# Substitutions in a minibinder against a TlpA family protein disulfide reductase

The target is a TlpA family protein disulfide reductase from the Bacteroidota/Chlorobiota group.

Target sequence: MKIFIVWLVCIGAFAGLRGQETSDVSTLPDVKLKAVSGESVQSGSWRGDSLLVVSFWATWCKPCLIELQTYSGLYADWQAKTGVRLIAVSIDDSRNARKVPAFVKGRNWPFEVVIDENSDLKRAMNVNNVPHTFIIKDGKIVWQHSAFAPGDEEEMEAELLKLSKAD

Starting binder sequence: QSSSSSSSSSLRAKMRKQFKELFRIKIMDDDDDDDEVDRRFEEFYRRNLDSIDRIFSDYIKNNGSSKEYSKMRRKFLKLIQ

Backbone model:
């Protein structure tokens, strides 16, 4: 008479399924950047702002230029109504980063510009393509938008007005 | 009315500068000479004068609200295409 040994292979549902979507940035990362003036900037210092826009762009990105040029005409009104601070983050690499100060100077933008030439902030915020814009409230990412089409600034204004009233 | 006229004159100059920058972004290359950009923009502006005047007048009449600003920009971008 043969004894059957039943091998119960415990197939644990583990690790493989848990690796799908683990990186969800909710807090503004702290990385070192340079202002167009050459001054060192820590993005963690921006966590103190009650309402912040971070807009990723590059000198070679025509939709980004249309977006930021649109914002330049609205920014004073947005600041008056909501207190928002806007920071435009260039993703131009080290070869192109040297052009950014002169490029920005020629455009007379009313908001701050910083350079992420090593892509540290871009990677930390999981930005793949430009343009990409975040709204950050009290150091937390609360809204974001990829690409830009004319008229998209109306949705962003509505979000800024809504978020400025949320205490 | 005269205060309205003075205000609209300044606003038109500001909007013309913004329209030129949109034209530069959409039509011109980074390498293009500023004099060439100026010349092509002046030609484009002259050819589209009636449409541009209507766009500016509509924006100014509506007190330059942010919604009207967005509408004005969409109309300019259509003209450029």
């Amino acid at each position: 008479m043969k004894i059957f040994i039943v091998w119960l292979v415990c197939i644990g549902a583990f690790a493989g399924l848990r690796g799908q979507e683990t990186s969800d940035v909710s807090t503004l990362p702290d990385v070192k950047l340079k202002a167009v003036s050459g001054e060192s900037v820590q993005s963690g210092s921006w966590r103190g702002d009650s309402l912040l826009v971070v807009s990723f762009w590059a000198t070679w990105c025509k939709p980004c230029l249309i977006e930021l040029q649109t914002y330049s005409g609205l920014y004073a009104d947005w600041q008056a109504k909501t207190g928002v601070r806007l920071i435009a983050v260039s993703i131009d690499d080290s070869r192109n980063a040297r052009k950014v100060p002169a490029f920005v100077k020629g455009r007379n933008w009313p908001f701050e510009v910083v350079i992420d030439e090593n892509s540290d902030l871009k990677r930390a915020m999981n930005v793949n393509n430009v343009p990409h814009t975040f709204i950050i409230k009290d150091g937390k990412i609360v809204w974001q938008h990829s690409a830009f089409a004319p008229g998209d600034e109306e949705e962003m204004e509505a979000e800024l007005l809504k978020l400025s009233k949320a205490d | 009315q005269s205060s309205s006229s003075s205000s609209s004159s300044s606003l038109r100059a500001k909007m013309r500068k913004q329209f030129k920058e949109l034209f530069r972004i959409k039509i011109m290359d980074d390498d293009d000479d500023d004099d060439e950009v100026d010349r092509r923009f002046e030609e484009f502006y002259r050819r589209n004068l009636d449409s541009i005047d209507r766009i500016f007048s509509d924006y100014i009449k509506n007190n330059g609200s942010s919604k009207e600003y967005s509408k004005m920009r969409r109309k300019f971008l259509k003209l450029i295409q």

All structures and binding outcomes described here are computational predictions, not measurements.

## S66V

Predicted binding is reduced when S66V is introduced into helix 3 of the starting design. The binder's serine hydrogen-bonds to target E157, whereas valine only grazes target G73, and the binder docks differently. The hydroxyl may help to fix the original placement. The starting design remains the running best.

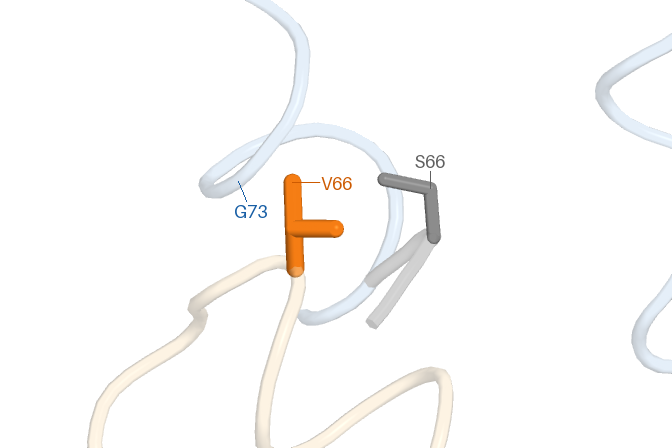
S66V near target G73, with the old binder laid onto the new pose; in close-ups the old side chain is gray, the new one orange and target residues blue. Each close-up shows one of several predicted models, with close polar atoms joined by dashes; the description keeps to bonds found in a majority of the models.

## L22V

With L22V, in binder helix 1, the modelled interaction gets much weaker. Leucine packs against target I66, but valine makes only marginal contact with target Q69. Although still hydrophobic, it is probably too short to reproduce leucine's fit.

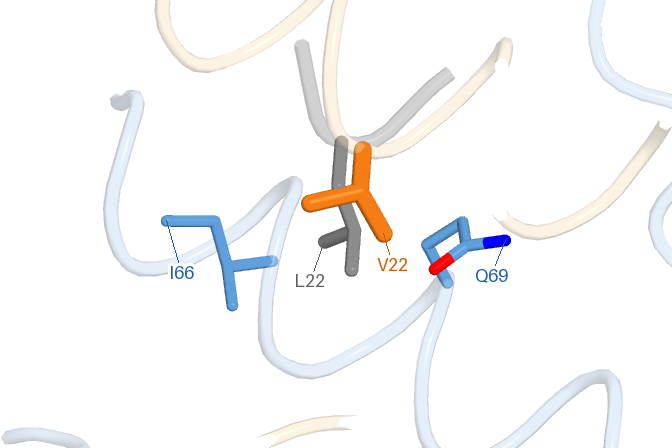
L22V with target I66 and Q69.

## Q18S

The helix 1 substitution Q18S sharply reduces predicted binding. Binder Q18 hydrogen-bonds through its backbone to target Q69, and the serine mutant has no reliable docking position. Serine has the same backbone atoms, so that bond alone does not explain the loss.

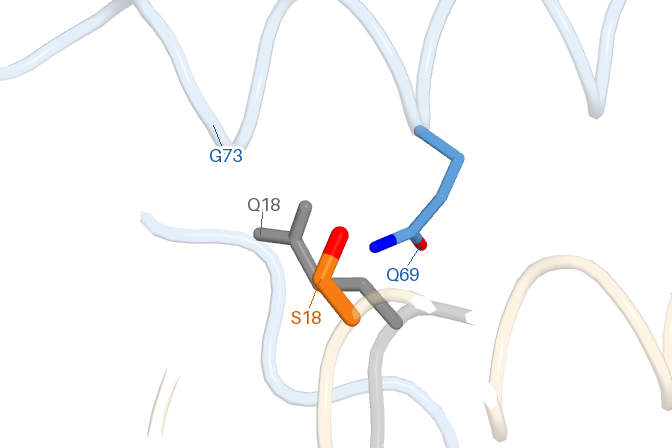
Q18S with target Q69 and G73.

## Y69F

Y69F, in helix 3, makes the modelled interaction much weaker. The binder's tyrosine lies against target T70, G73 and L74 and hydrogen-bonds to the T70 backbone. Phenylalanine keeps the ring, yet the mutant cannot be placed with confidence, which suggests that the hydroxyl matters in this design.

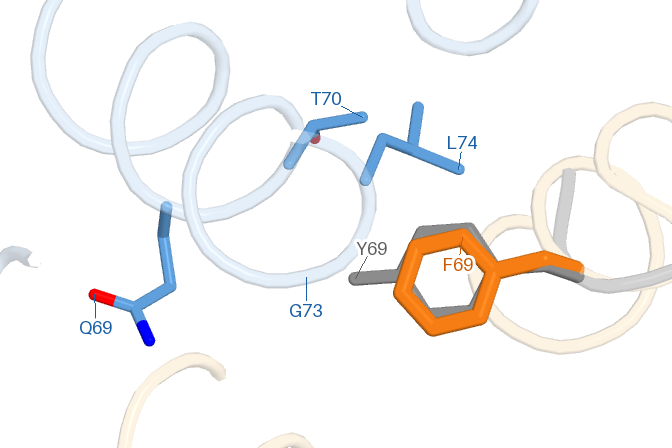
Y69F with target Q69, T70, G73 and L74.

## Q18R

Predicted binding falls steeply with Q18R. The binder's backbone hydrogen bond to target Q69 gives way to an uncertain binding arrangement. Since both small serine and long, charged arginine do poorly, glutamine's size and neutral amide may suit this position.

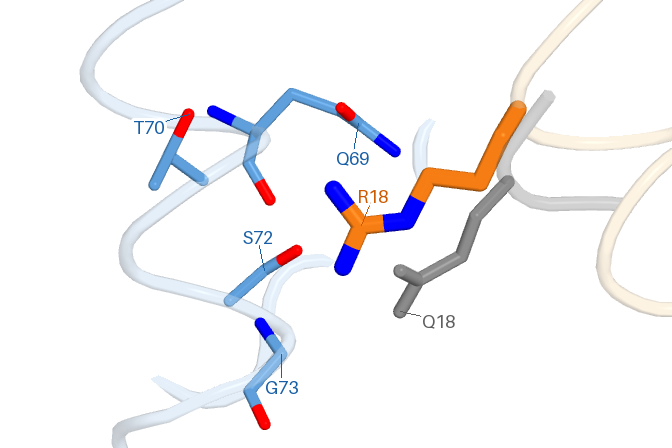
Q18R laid onto the earlier design's pose, with target Q69, T70, S72 and G73.

## I25M

In the I25M mutant, the modelled interaction is far weaker. I25, in binder helix 1, rests on target K62, L65 and I66, and its backbone hydrogen-bonds to K62. Methionine yields no dependable complex. Hydrophobicity alone seems insufficient, and this patch may need isoleucine's compact, branched shape.

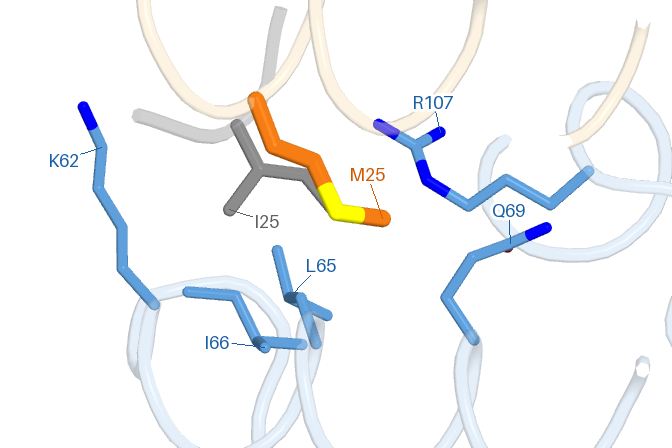
I25M with target K62, L65, I66, Q69 and R107.

## I25Q

I25Q greatly reduces predicted binding. The binder's contacts with target K62, L65 and I66 are again replaced by an unresolved docking position. Glutamine is flexible and unbranched near the backbone, like methionine, and also brings a polar amide to a largely nonpolar surface.

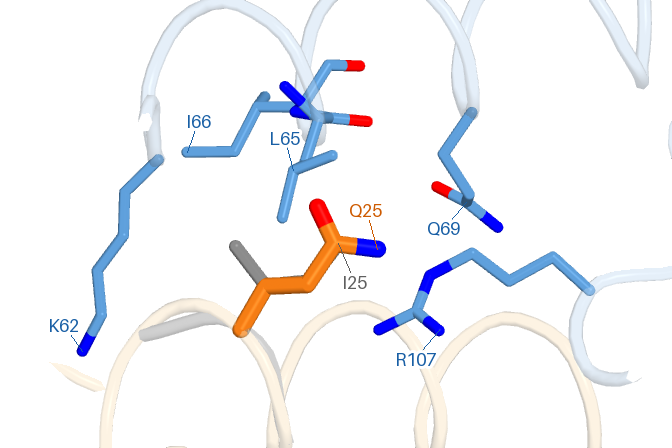
I25Q laid onto the earlier design's pose, with target K62, L65, I66, Q69 and R107.

## S70K

The modelled interaction gets much weaker with S70K in helix 3. The binder's serine hydrogen-bonds to target E153 and sits against target E154. Lysine might seem to complement these acidic residues, but no trustworthy pose emerges, perhaps because it is too long for the space.

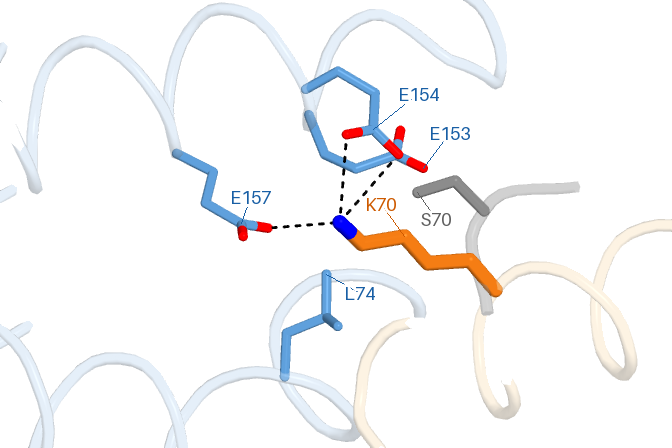
S70K with target L74, E153, E154 and E157.

## L22Q

For L22Q, predicted binding is reduced. Glutamine makes no lasting target contact in place of leucine's packing on target I66. The backbone hydrogen bonds from binder Q18 to target Q69 and from binder I25 to target K62 also disappear, as does the bond from binder R73 to target Q69. Leucine thus appears to help seat its neighbours.

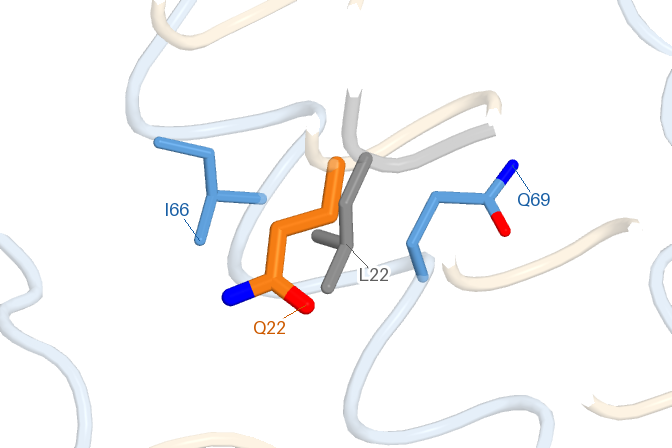
L22Q with target I66 and Q69.

## S70R

S70R weakens the modelled interaction. Serine's contacts with target E153 and E154 are lost, arginine finds no consistent partner, and the binder adopts another pose. As with lysine, positive charge apparently cannot make up for replacing a small hydrogen-bonding residue.

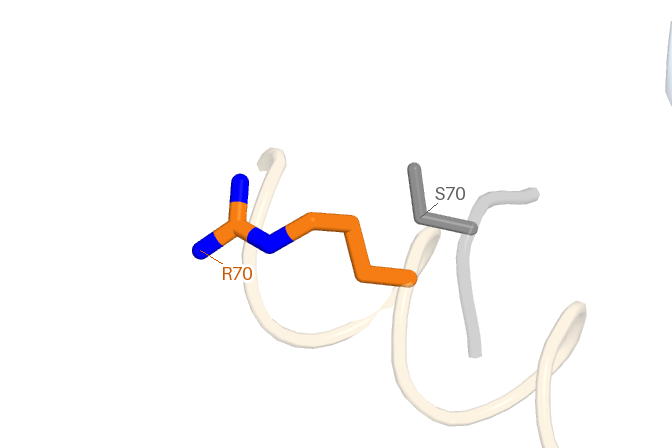
S70R with the old binder laid onto the new pose, where no target residue is close enough to be drawn.

## Y69Q

A large reduction in predicted binding follows Y69Q. Tyrosine's contacts with target T70, G73 and L74 are lost to an ill-defined pose. Glutamine can hydrogen-bond but lacks the ring, so this mutant and Y69F together suggest that the starting design relies on both ring and hydroxyl.

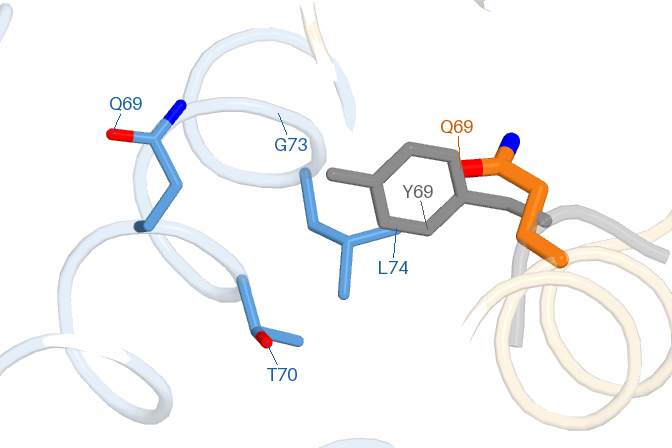
Y69Q with target Q69, T70, G73 and L74.

## R74G

With R74G in helix 3, predicted binding is greatly reduced. The binder's arginine packs against target P150, in a loop, and forms a salt bridge with target E154. The glycine mutant has no well-defined placement. Glycine offers neither contact and may also destabilize the helix. The running best is still the starting design.

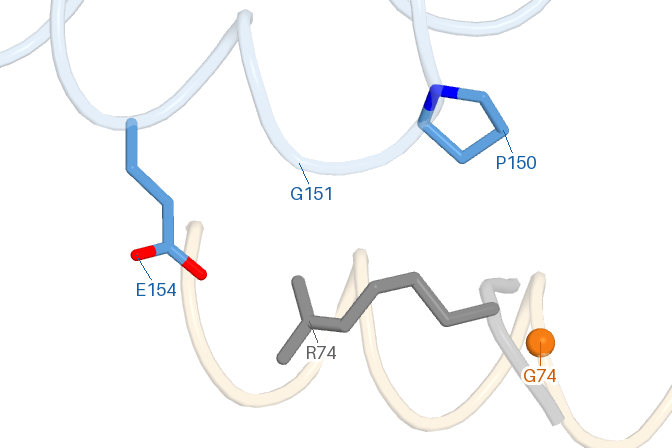
R74G with target P150, G151 and E154.

## K26I

With K26I in helix 1, predicted binding is improved. Both lysine and isoleucine pack against target I66, so the contact partner does not change. A branched hydrocarbon probably suits this nonpolar residue better than a flexible, charged chain. K26I is carried forward, and this mutant becomes the running best.

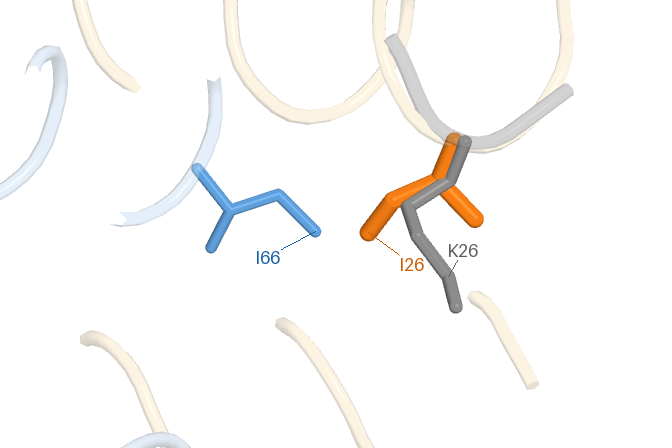
K26I with target I66.

## L22N

Adding L22N to the running best reduces predicted binding. Asparagine only brushes target I66 and Q69, whereas leucine packs on I66. Binder L77 gains contact with target I66, but binder Q18 loses its backbone hydrogen bond to target Q69, and binder I25 its packing there. The bond from binder Y69 to the target T70 backbone also goes. A short polar side chain seems a poor replacement for leucine, and L22N is not kept.

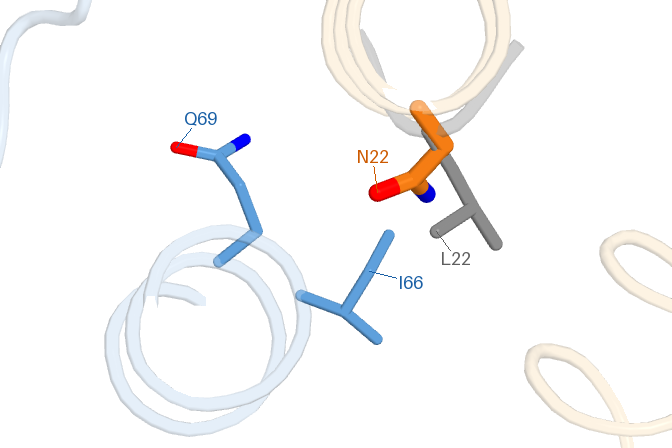
L22N with target I66 and Q69.

## L22Y

The modelled interaction gets weaker when L22Y is made in the running best. Tyrosine packs on target I66 and Q69 and hydrogen-bonds to the side chain and backbone of target T70, while binder R73 gains a salt bridge with target E153. However, binder Q18, E21 and Y69 lose their polar links to target Q69, R107 and the T70 backbone, respectively. The bulky ring may rearrange the interface at a cost that its new contacts do not repay. L22 is retained.

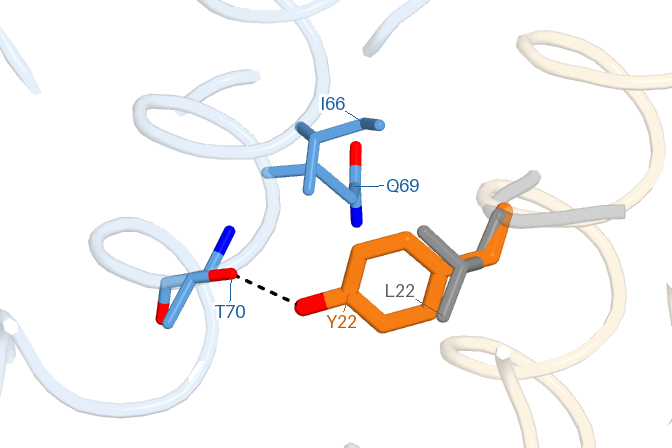
L22Y with target I66, Q69 and T70.

## R73N

With R73N in helix 3 of the running best, the modelled interaction gets much stronger. Arginine packs on and hydrogen-bonds to target Q69 and T70, whereas asparagine keeps only a hydrogen bond to T70. Binder Q18 and L22 now pack on target Q69, and Q18 trades the bond from its own backbone for one to the Q69 backbone. The shorter side chain plausibly leaves room for helix 1 to settle there.

The gain comes despite the loss of the salt bridge from binder E21 to target R107 and of the bond from binder Y69 to the target T70 backbone. Neither is therefore indispensable in this mutant. R73N is carried forward.

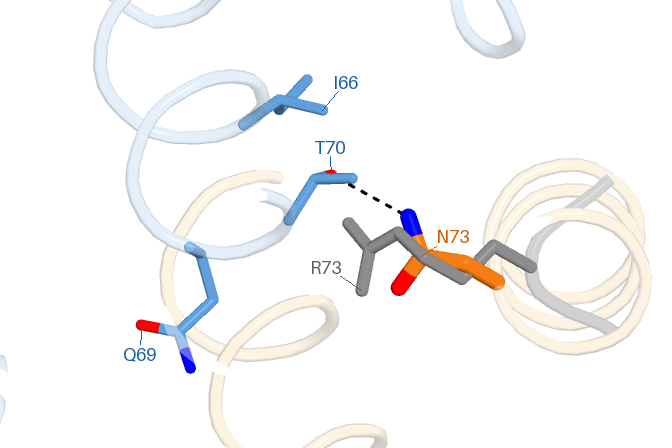
R73N with target I66, Q69 and T70.

## Final design

The best design overall combines K26I and R73N. Its interface is modelled with confidence, and its predicted binding is much improved over the start.

Final binder sequence: QSSSSSSSSSLRAKMRKQFKELFRIIIMDDDDDDDEVDRRFEEFYRRNLDSIDRIFSDYIKNNGSSKEYSKMNRKFLKLIQ

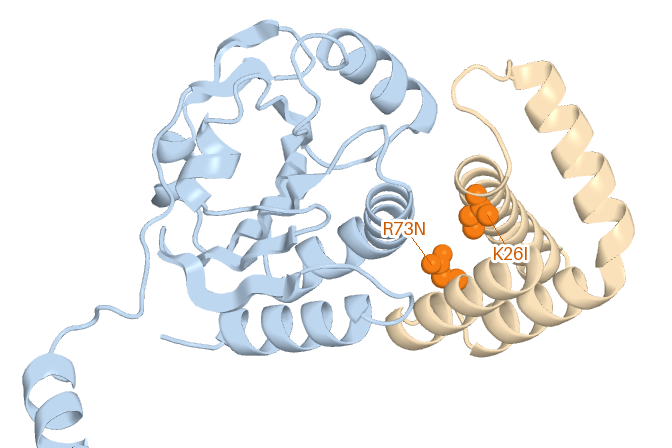
The final complex, with the target pale blue, the binder pale orange and the substituted side chains I26 and N73 as orange spheres.

## What the target wants from a binder

On binder helix 1, the predictions favor branched hydrophobic residues: I25 against target L65, I66 and Q69, I26 against target I66, and L22 beside target Q69. The backbones of binder I25 and I26 hydrogen-bond to target K62, and glutamine is preferred at binder position 18, where it bonds to target Q69.

On helix 3, they favor tyrosine at 69 over target T70, G73 and L74, and a short amide at 73 bonding to target T70. Facing the acidic patch, they favor small hydroxyl residues at 66 and 70 for target E157 and E153, and arginine at 74 for target P150 and E154. Binder E21 and L77 also touch the target but are untested.

The predictions argue against long basic residues at binder positions 18, 26, 70 and 73, even where an opposite charge lies nearby. They also disfavor smaller, polar or aromatic replacements for L22, flexible chains at 25, valine at 66 and glycine at 74. Even conservative substitutions can be costly, and fit across the whole interface appears to matter more than added contacts at a single residue.